# Substitutions in an antibody Fv modelled against a MarR family regulator

The target is a MarR family transcriptional regulator from Alphaproteobacteria, and the sequence used may cover only one domain. The site consists of several helical segments and adjoining loops, and mixes charged side chains with hydrophobic patches.

Target sequence: MVEDVVRSLGYATLGSRLKRIGEKLQAQTQELTEVLAGTDLPTPHNPVLAALDLHGPLSIGDLTRALGQSQPGVTRMVNRMKSDGLVEARPDEKDGRVSRISLTDAGTRLVAHLQSTLWPAAFIAVQDACAALEGPLLDQLAQLEDALADKPLSRRKPDEPLPPWNTLSRAPEKER

Starting Fv, heavy and light variable domains: VH: EVQLVESGGGLVQPGGSLRLSCAASEFTVSKYIMSWVRQAPGKGLEWVSVIFVLGITNYADSVKGRFTISRDSSKNTLYLQMNSLRAEDTAVYYCARIKTPKRREYWGQGTLVTVSS VL: DIQMTQPPSPLFASVGDRVTITCRASQSVSKYLAWYQQKPGKAPKLLIYKASNLESGVPSRFSGSGSETEFTLTISSLQPDDFATYYCQQNSYGTYTFGQGTKVEIK

This is the structural model for those sequences.
Amino acid sequence: MVEDVVRSLGYATLGSRLKRIGEKLQAQTQELTEVLAGTDLPTPHNPVLAALDLHGPLSIGDLTRALGQSQPGVTRMVNRMKSDGLVEARPDEKDGRVSRISLTDAGTRLVAHLQSTLWPAAFIAVQDACAALEGPLLDQLAQLEDALADKPLSRRKPDEPLPPWNTLSRAPEKER
Amino acid sequence: EVQLVESGGGLVQPGGSLRLSCAASEFTVSKYIMSWVRQAPGKGLEWVSVIFVLGITNYADSVKGRFTISRDSSKNTLYLQMNSLRAEDTAVYYCARIKTPKRREYWGQGTLVTVSS
Amino acid sequence: DIQMTQPPSPLFASVGDRVTITCRASQSVSKYLAWYQQKPGKAPKLLIYKASNLESGVPSRFSGSGSETEFTLTISSLQPDDFATYYCQQNSYGTYTFGQGTKVEIK
């Protein structure tokens, strides 16, 4: 039987662990979308719709900042949503070189539908899944995000010499 | 097998009220999106109402304010309460379990409502 | 409500013909368009969902295309069992509006 190394290697695989948790939450939210809203909107498109509903028209740069995602990734999602008729782009009134993305009438109708069927239910379901966790998960995630932005891993140098790998991967947490 | 059986149709005078029932078997009504669709004799299909899993409802403009969709989980039954009936409400009324990406659509055989003096 | 328009009925055709039925929405419905077949005295049968996906058990001679406001149902080679009335339906935004129907009749 093969051990789950993503769990067992601790901080060395934390990035992989968070990624697979995120993928599982996305897949389970996709299932809720089908069952509760009766539609197949890709789960990653929900934050784009929410941002446009909350803030009105936004540039690609604004969306990139609001979502914390790469500009090429946001551009691909917006282009797909344009081809689906959910959003549209218009030149900014003050700077014609900037496109502003807004909801179409169809996009506005979809947001209203999701607000009544999916978004509250997904919020409650995820909150329930987290109920047994100790401590303020959302605050702790925000602190980790801030820590990585403030000081990247490349600037978090260990003391020398490096601890042996076997020591780190098998160390008891409570020896101190 | 999945079945939907409508009942409660009949003859009613204009201005009257009627409640249609749709009994479901082999699935739980409250866990699916459910709908009423009607068809006047010799005419096309007309969507009437829908109820979503969490209880949100929508209605066609032609029946809004007069008709109410509901369900009773203990009886596994969908209802359509029809008030202020008019001659143009004369139709066969179908109940349906709505298609979603991973769920099949099922229809009942319909129940006739005739609104006439 | 979103209006769904199908061309005037009936559409006359012979066995073996390629039959095309169009449907226009008054507003964009993205790709959320279904096609139904109905025969006299029977409940409607779902053929196509999400504009182009064939429902399980439906013969491959049926296909759908289109998005936004313009949609097409195609029967590649009409069979005797295909003489029926066909409806489009938008079904994506909490309402489920049907077109008027197009009856395919023997020429």

Numbering runs sequentially along each chain and follows no antibody convention. All structures are computed, and every statement about binding is a prediction drawn from a modelled interface, not a measurement.

At the start, the heavy CDR-H2 loop lies against target L36, H113, S116 and T117, while CDR-H3 covers target E34 and G38. The light chain makes polar contacts with target T39, D40, D84, G85 and R109, and its CDR-L3 rests on target A106, R109 and L110. The starting Fv is the first running best.

## Light Y93F

Light Y93F raises predicted affinity sharply and becomes the running best. This CDR-L3 residue lies against target A106, R109 and L110 both before and after, so the contacts alone do not explain the gain. Alanine, leucine and the aliphatic part of arginine form a largely nonpolar surface, which plausibly suits a ring with no hydroxyl to desolvate.

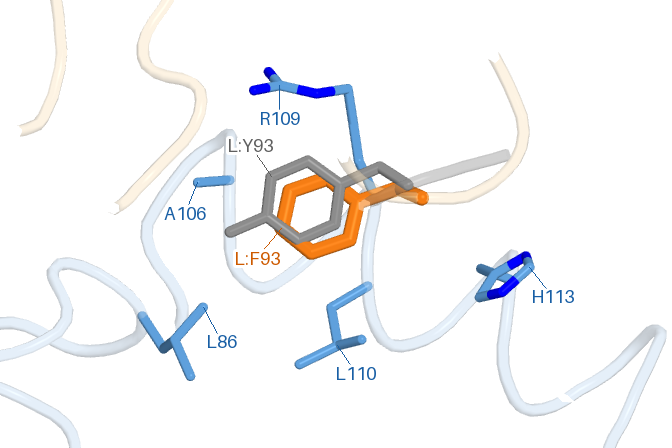
Light Y93F beside target L86, A106, R109, L110 and H113, with the old side chain in gray, the new one in orange and target residues in blue. In every panel, a dashed line is a polar contact in that particular model; a bond that most other predictions lack is treated as absent in the text.

## Light S28Y

With light S28Y, predicted binding is weaker, and the serine stays. The backbone hydrogen bond from this CDR-L1 position to target R109 survives, and the tyrosine adds packing against target G85, T104 and A106. The extra contact brings no benefit, perhaps because a bulky ring is costly to accommodate here.

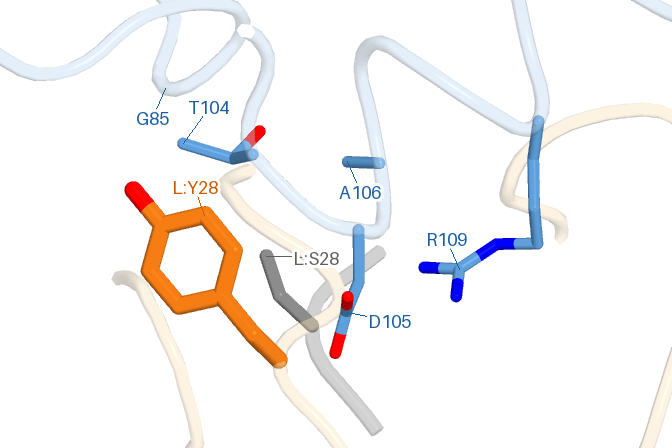
Light S28Y with target G85, T104, A106 and R109.

## Heavy N58H

Predicted affinity rises with heavy N58H, which joins light Y93F in the running best. Neither asparagine nor histidine at this CDR-H2 position keeps in contact with the target. Elsewhere, light K31 regains the salt bridge to target D40 seen in the starting Fv, while heavy F52 loses target T117 and heavy T100 loses target G38. The effect is presumably indirect, and its cause is unclear.

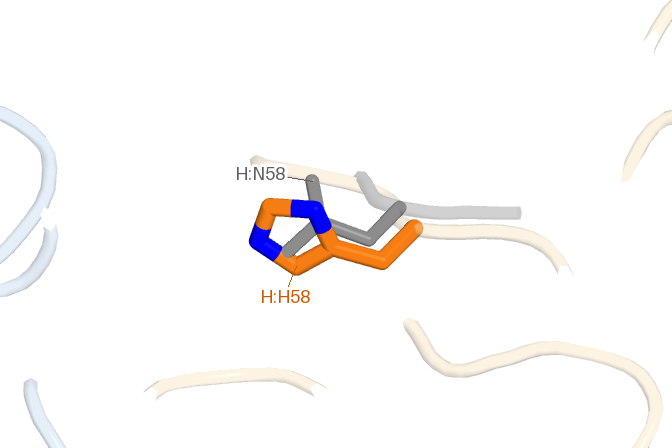
Heavy N58H, with no target residue near enough to be drawn.

## Light S28G

Light S28G leaves predicted binding about the same and is not adopted. Glycine keeps the backbone hydrogen bond to target R109, suggesting that the serine side chain contributes little. Around target E34, heavy K102 exchanges a backbone hydrogen bond for a salt bridge, and heavy T100 loses its hydrogen bond and packing.

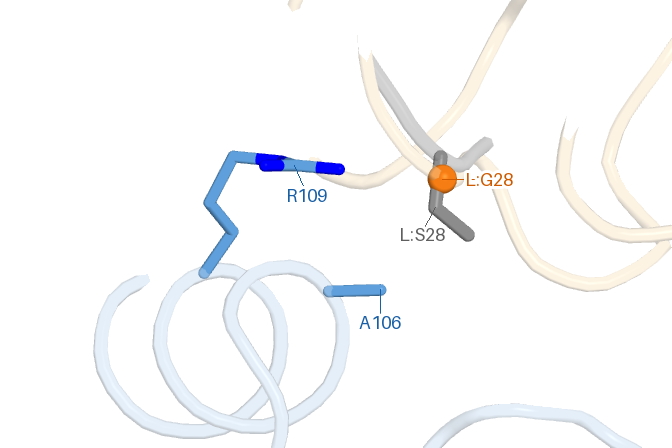
Light S28G with target A106 and R109.

## Light F93L

Predicted affinity falls steeply with light F93L, so the running best is unchanged. Its phenylalanine now touches target L86, A106, R109 and L110, whereas leucine reaches only L110. The salt bridge from light K31 to target D40 also disappears. Hydrophobicity alone seems insufficient, as the patch appears to need the breadth of an aromatic ring.

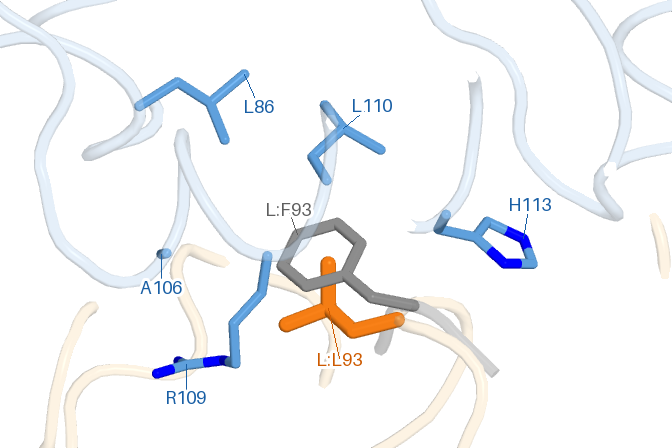
Light F93L with target L86, A106, R109 and L110.

## Heavy K102H

Heavy K102H makes no appreciable difference to predicted affinity, and the lysine is retained. Either residue at this CDR-H3 position lies against target E34 and hydrogen bonds to it, the lysine through its backbone. Contacts of heavy F52 with target T117 and heavy T100 with target G38 return. The two side chains appear to serve equally well here.

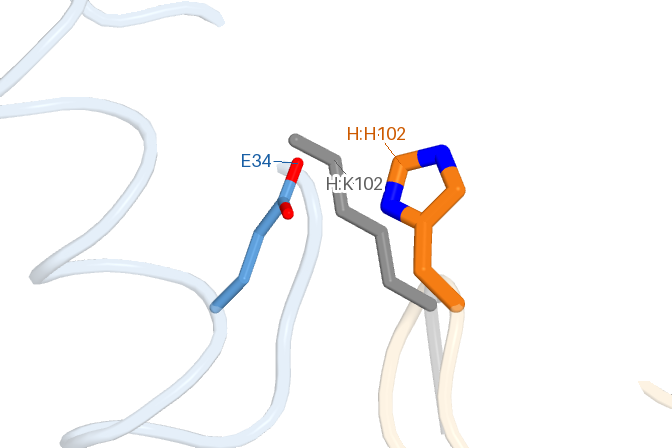
Heavy K102H with target E34.

## Heavy T100R + light F93R

The design carrying heavy T100R + light F93R has far weaker predicted binding and is set aside. The substitutions remove a threonine that hydrogen bonds to target E34 and the ring that covers the patch around target L110. Neither arginine can be placed reliably, so their contacts are unknown. A positive charge near target R109 could be unfavorable, but the loss cannot be assigned to either substitution.

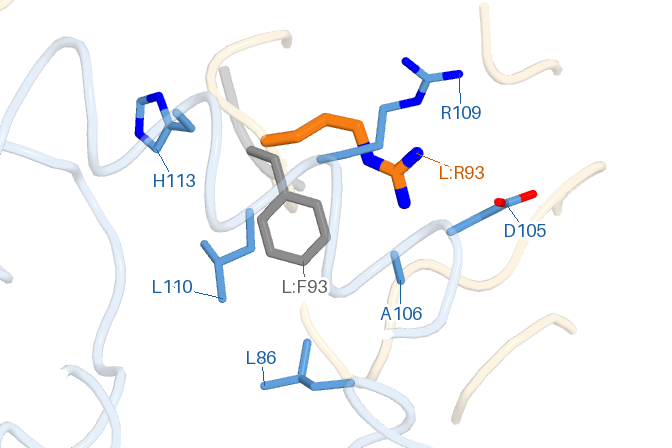
Light F93R with target L86, D105, A106, R109, L110 and H113.

## Light F93Y

The reversion light F93Y lowers predicted affinity, and phenylalanine remains. Tyrosine keeps target R109 and L110 and reaches H113, but gives up L86 and A106. Light K31 also loses its salt bridge to target D40. The result agrees with the first design and supports the inference that a hydroxyl is unwelcome on this patch.

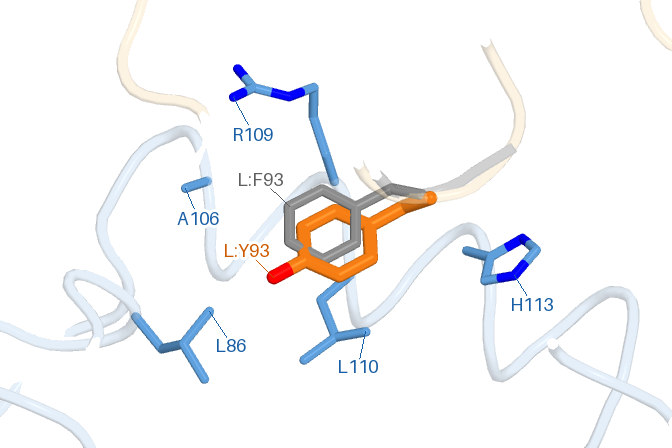
Light F93Y with target L86, A106, R109, L110 and H113.

## Heavy K31I

Heavy K31I weakens predicted binding and is not carried forward. The CDR-H1 lysine only grazes target V35, and isoleucine makes no lasting contact. Heavy F52 recovers target T117, but heavy T100 loses its hold on target E34, and heavy K102 loses its backbone hydrogen bond there. The cost may be indirect, although light S28G loses the same contacts, while gaining a salt bridge, without penalty.

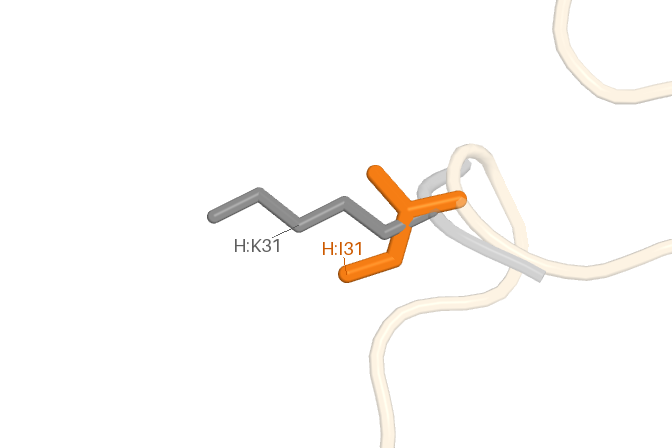
Heavy K31I, with no target residue within drawing range.

## Light S30H

With light S30H, predicted affinity drops markedly, and the running best stands. Like the serine, this CDR-L1 histidine hydrogen bonds to the backbone of target D84, and it also presses against that residue. Heavy T100 gains target G38, while the bridge between light K31 and target D40 breaks. A ring here may prevent the loop from seating closely.

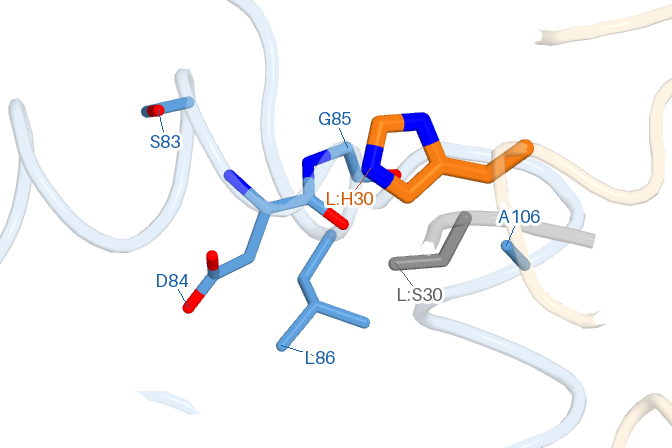
Light S30H with target S83, D84, G85 and L86.

## Heavy F52L

Predicted binding is much weaker with heavy F52L, which is discarded. The CDR-H2 phenylalanine rests on target H113, whereas leucine merely brushes H113 and T117. Heavy I56, heavy T100 and light S92 gain contacts, but light F93 loses target A106, and target D40 loses its salt bridge with light K31 and its packing with light K50. A flat ring against the histidine probably helps to position the whole Fv.

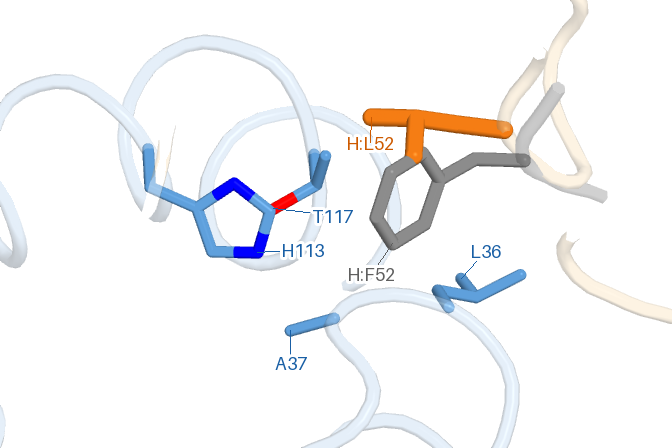
Heavy F52L with target L36, A37, H113 and T117.

## Light F93T + G94N

Light F93T + G94N causes a large fall in predicted affinity, and neither substitution is kept. In the running best, light F93 spans the nonpolar patch and light G94 lightly touches target H113. The new design yields no dependable pose. Losing the ring is a plausible cause, given the other designs at position 93, but replacing the glycine may also matter.

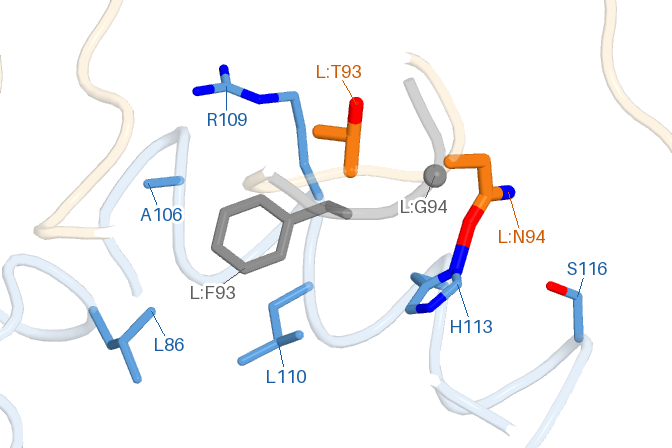
Light F93T + G94N with target L86, A106, R109, L110, H113 and S116.

## Light S30Y

Predicted affinity falls with light S30Y, leaving the running best as it is. Where serine bonds to the backbone of target D84, tyrosine hydrogen bonds to that residue and lies against it. As with histidine, heavy T100 gains target G38 and light K31 loses its bridge to target D40. Both rings seem to fit poorly, though size alone does not explain why tyrosine costs less.

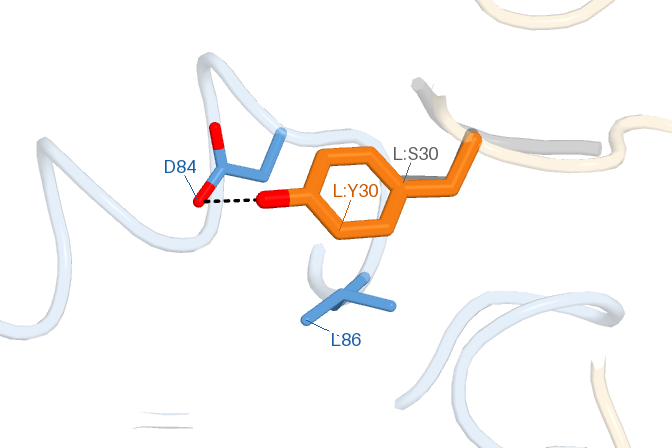
Light S30Y with target D84 and L86.

## Light S28G + S30G

Light S28G + S30G gives stronger predicted binding and becomes the running best. Light G28 keeps the backbone hydrogen bond to target R109. Light G30 gives up the serine's bond to target D84 and only skims D84, G85 and A106. Meanwhile, light K31 forms a backbone-to-backbone hydrogen bond with target D84, light Y32 meets target L86, and heavy T100 meets target G38. Target D40 loses its bridge with light K31 and its packing with light K50, and light F93 loses target A106.

A smaller, more flexible CDR-L1 may settle better against the target. Because light S28G alone is neutral, the gain probably depends on S30G, either by itself or in combination.

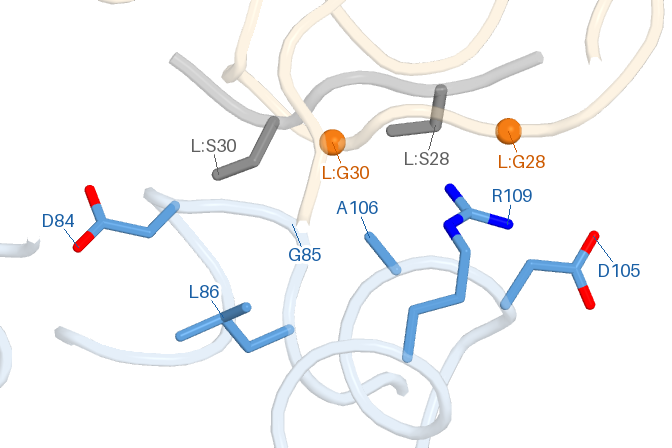
Light S28G + S30G with target D84, G85, L86, A106 and R109.

## Heavy N58H + light S28G + S30G + Y93F

The best design overall carries heavy N58H and light S28G + S30G + Y93F. Its predicted binding is far stronger than that of the starting Fv, and its interface is modelled with confidence.

Final sequence: VH: EVQLVESGGGLVQPGGSLRLSCAASEFTVSKYIMSWVRQAPGKGLEWVSVIFVLGITHYADSVKGRFTISRDSSKNTLYLQMNSLRAEDTAVYYCARIKTPKRREYWGQGTLVTVSS VL: DIQMTQPPSPLFASVGDRVTITCRASQGVGKYLAWYQQKPGKAPKLLIYKASNLESGVPSRFSGSGSETEFTLTISSLQPDDFATYYCQQNSFGTYTFGQGTKVEIK

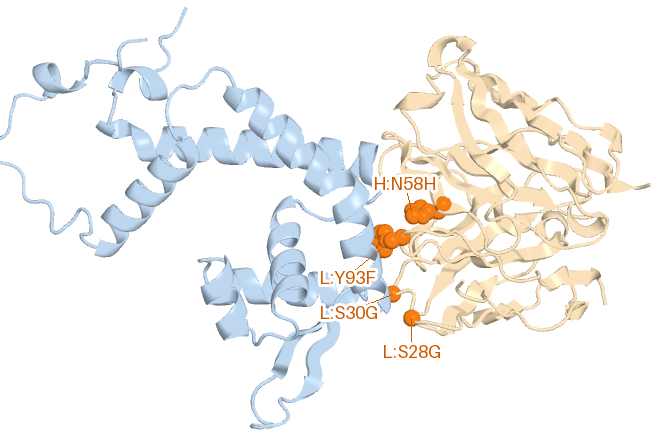
The whole final complex, with the target in pale blue, the Fv in pale orange and side chains that differ from the start as orange spheres.

## What the predictions favor

The predictions favor phenylalanine at light 93, against target R109, L110 and H113, and at heavy 52, against target H113. Around these rings, heavy V53 and L54 cover target L36, and heavy T100, P101 and K102 gather on target E34, with histidine tolerated at 102. Light Q27, G28 and S92 hydrogen bond to target R109, and light K50 pairs with target D40 and D84. Small residues are preferred at light 28 and 30, with paired glycines faring best. Histidine at heavy 58 and lysine at heavy 31 are favored despite little or no direct contact.

The changes to avoid are leucine in place of either phenylalanine, tyrosine at light 93, and rings at light 28 or 30. Both paired substitutions that put a polar or charged residue at light 93 also fare badly. In CDR-L1, added side-chain contact is a poor guide to predicted affinity, and room for the backbone to approach the target appears to matter more.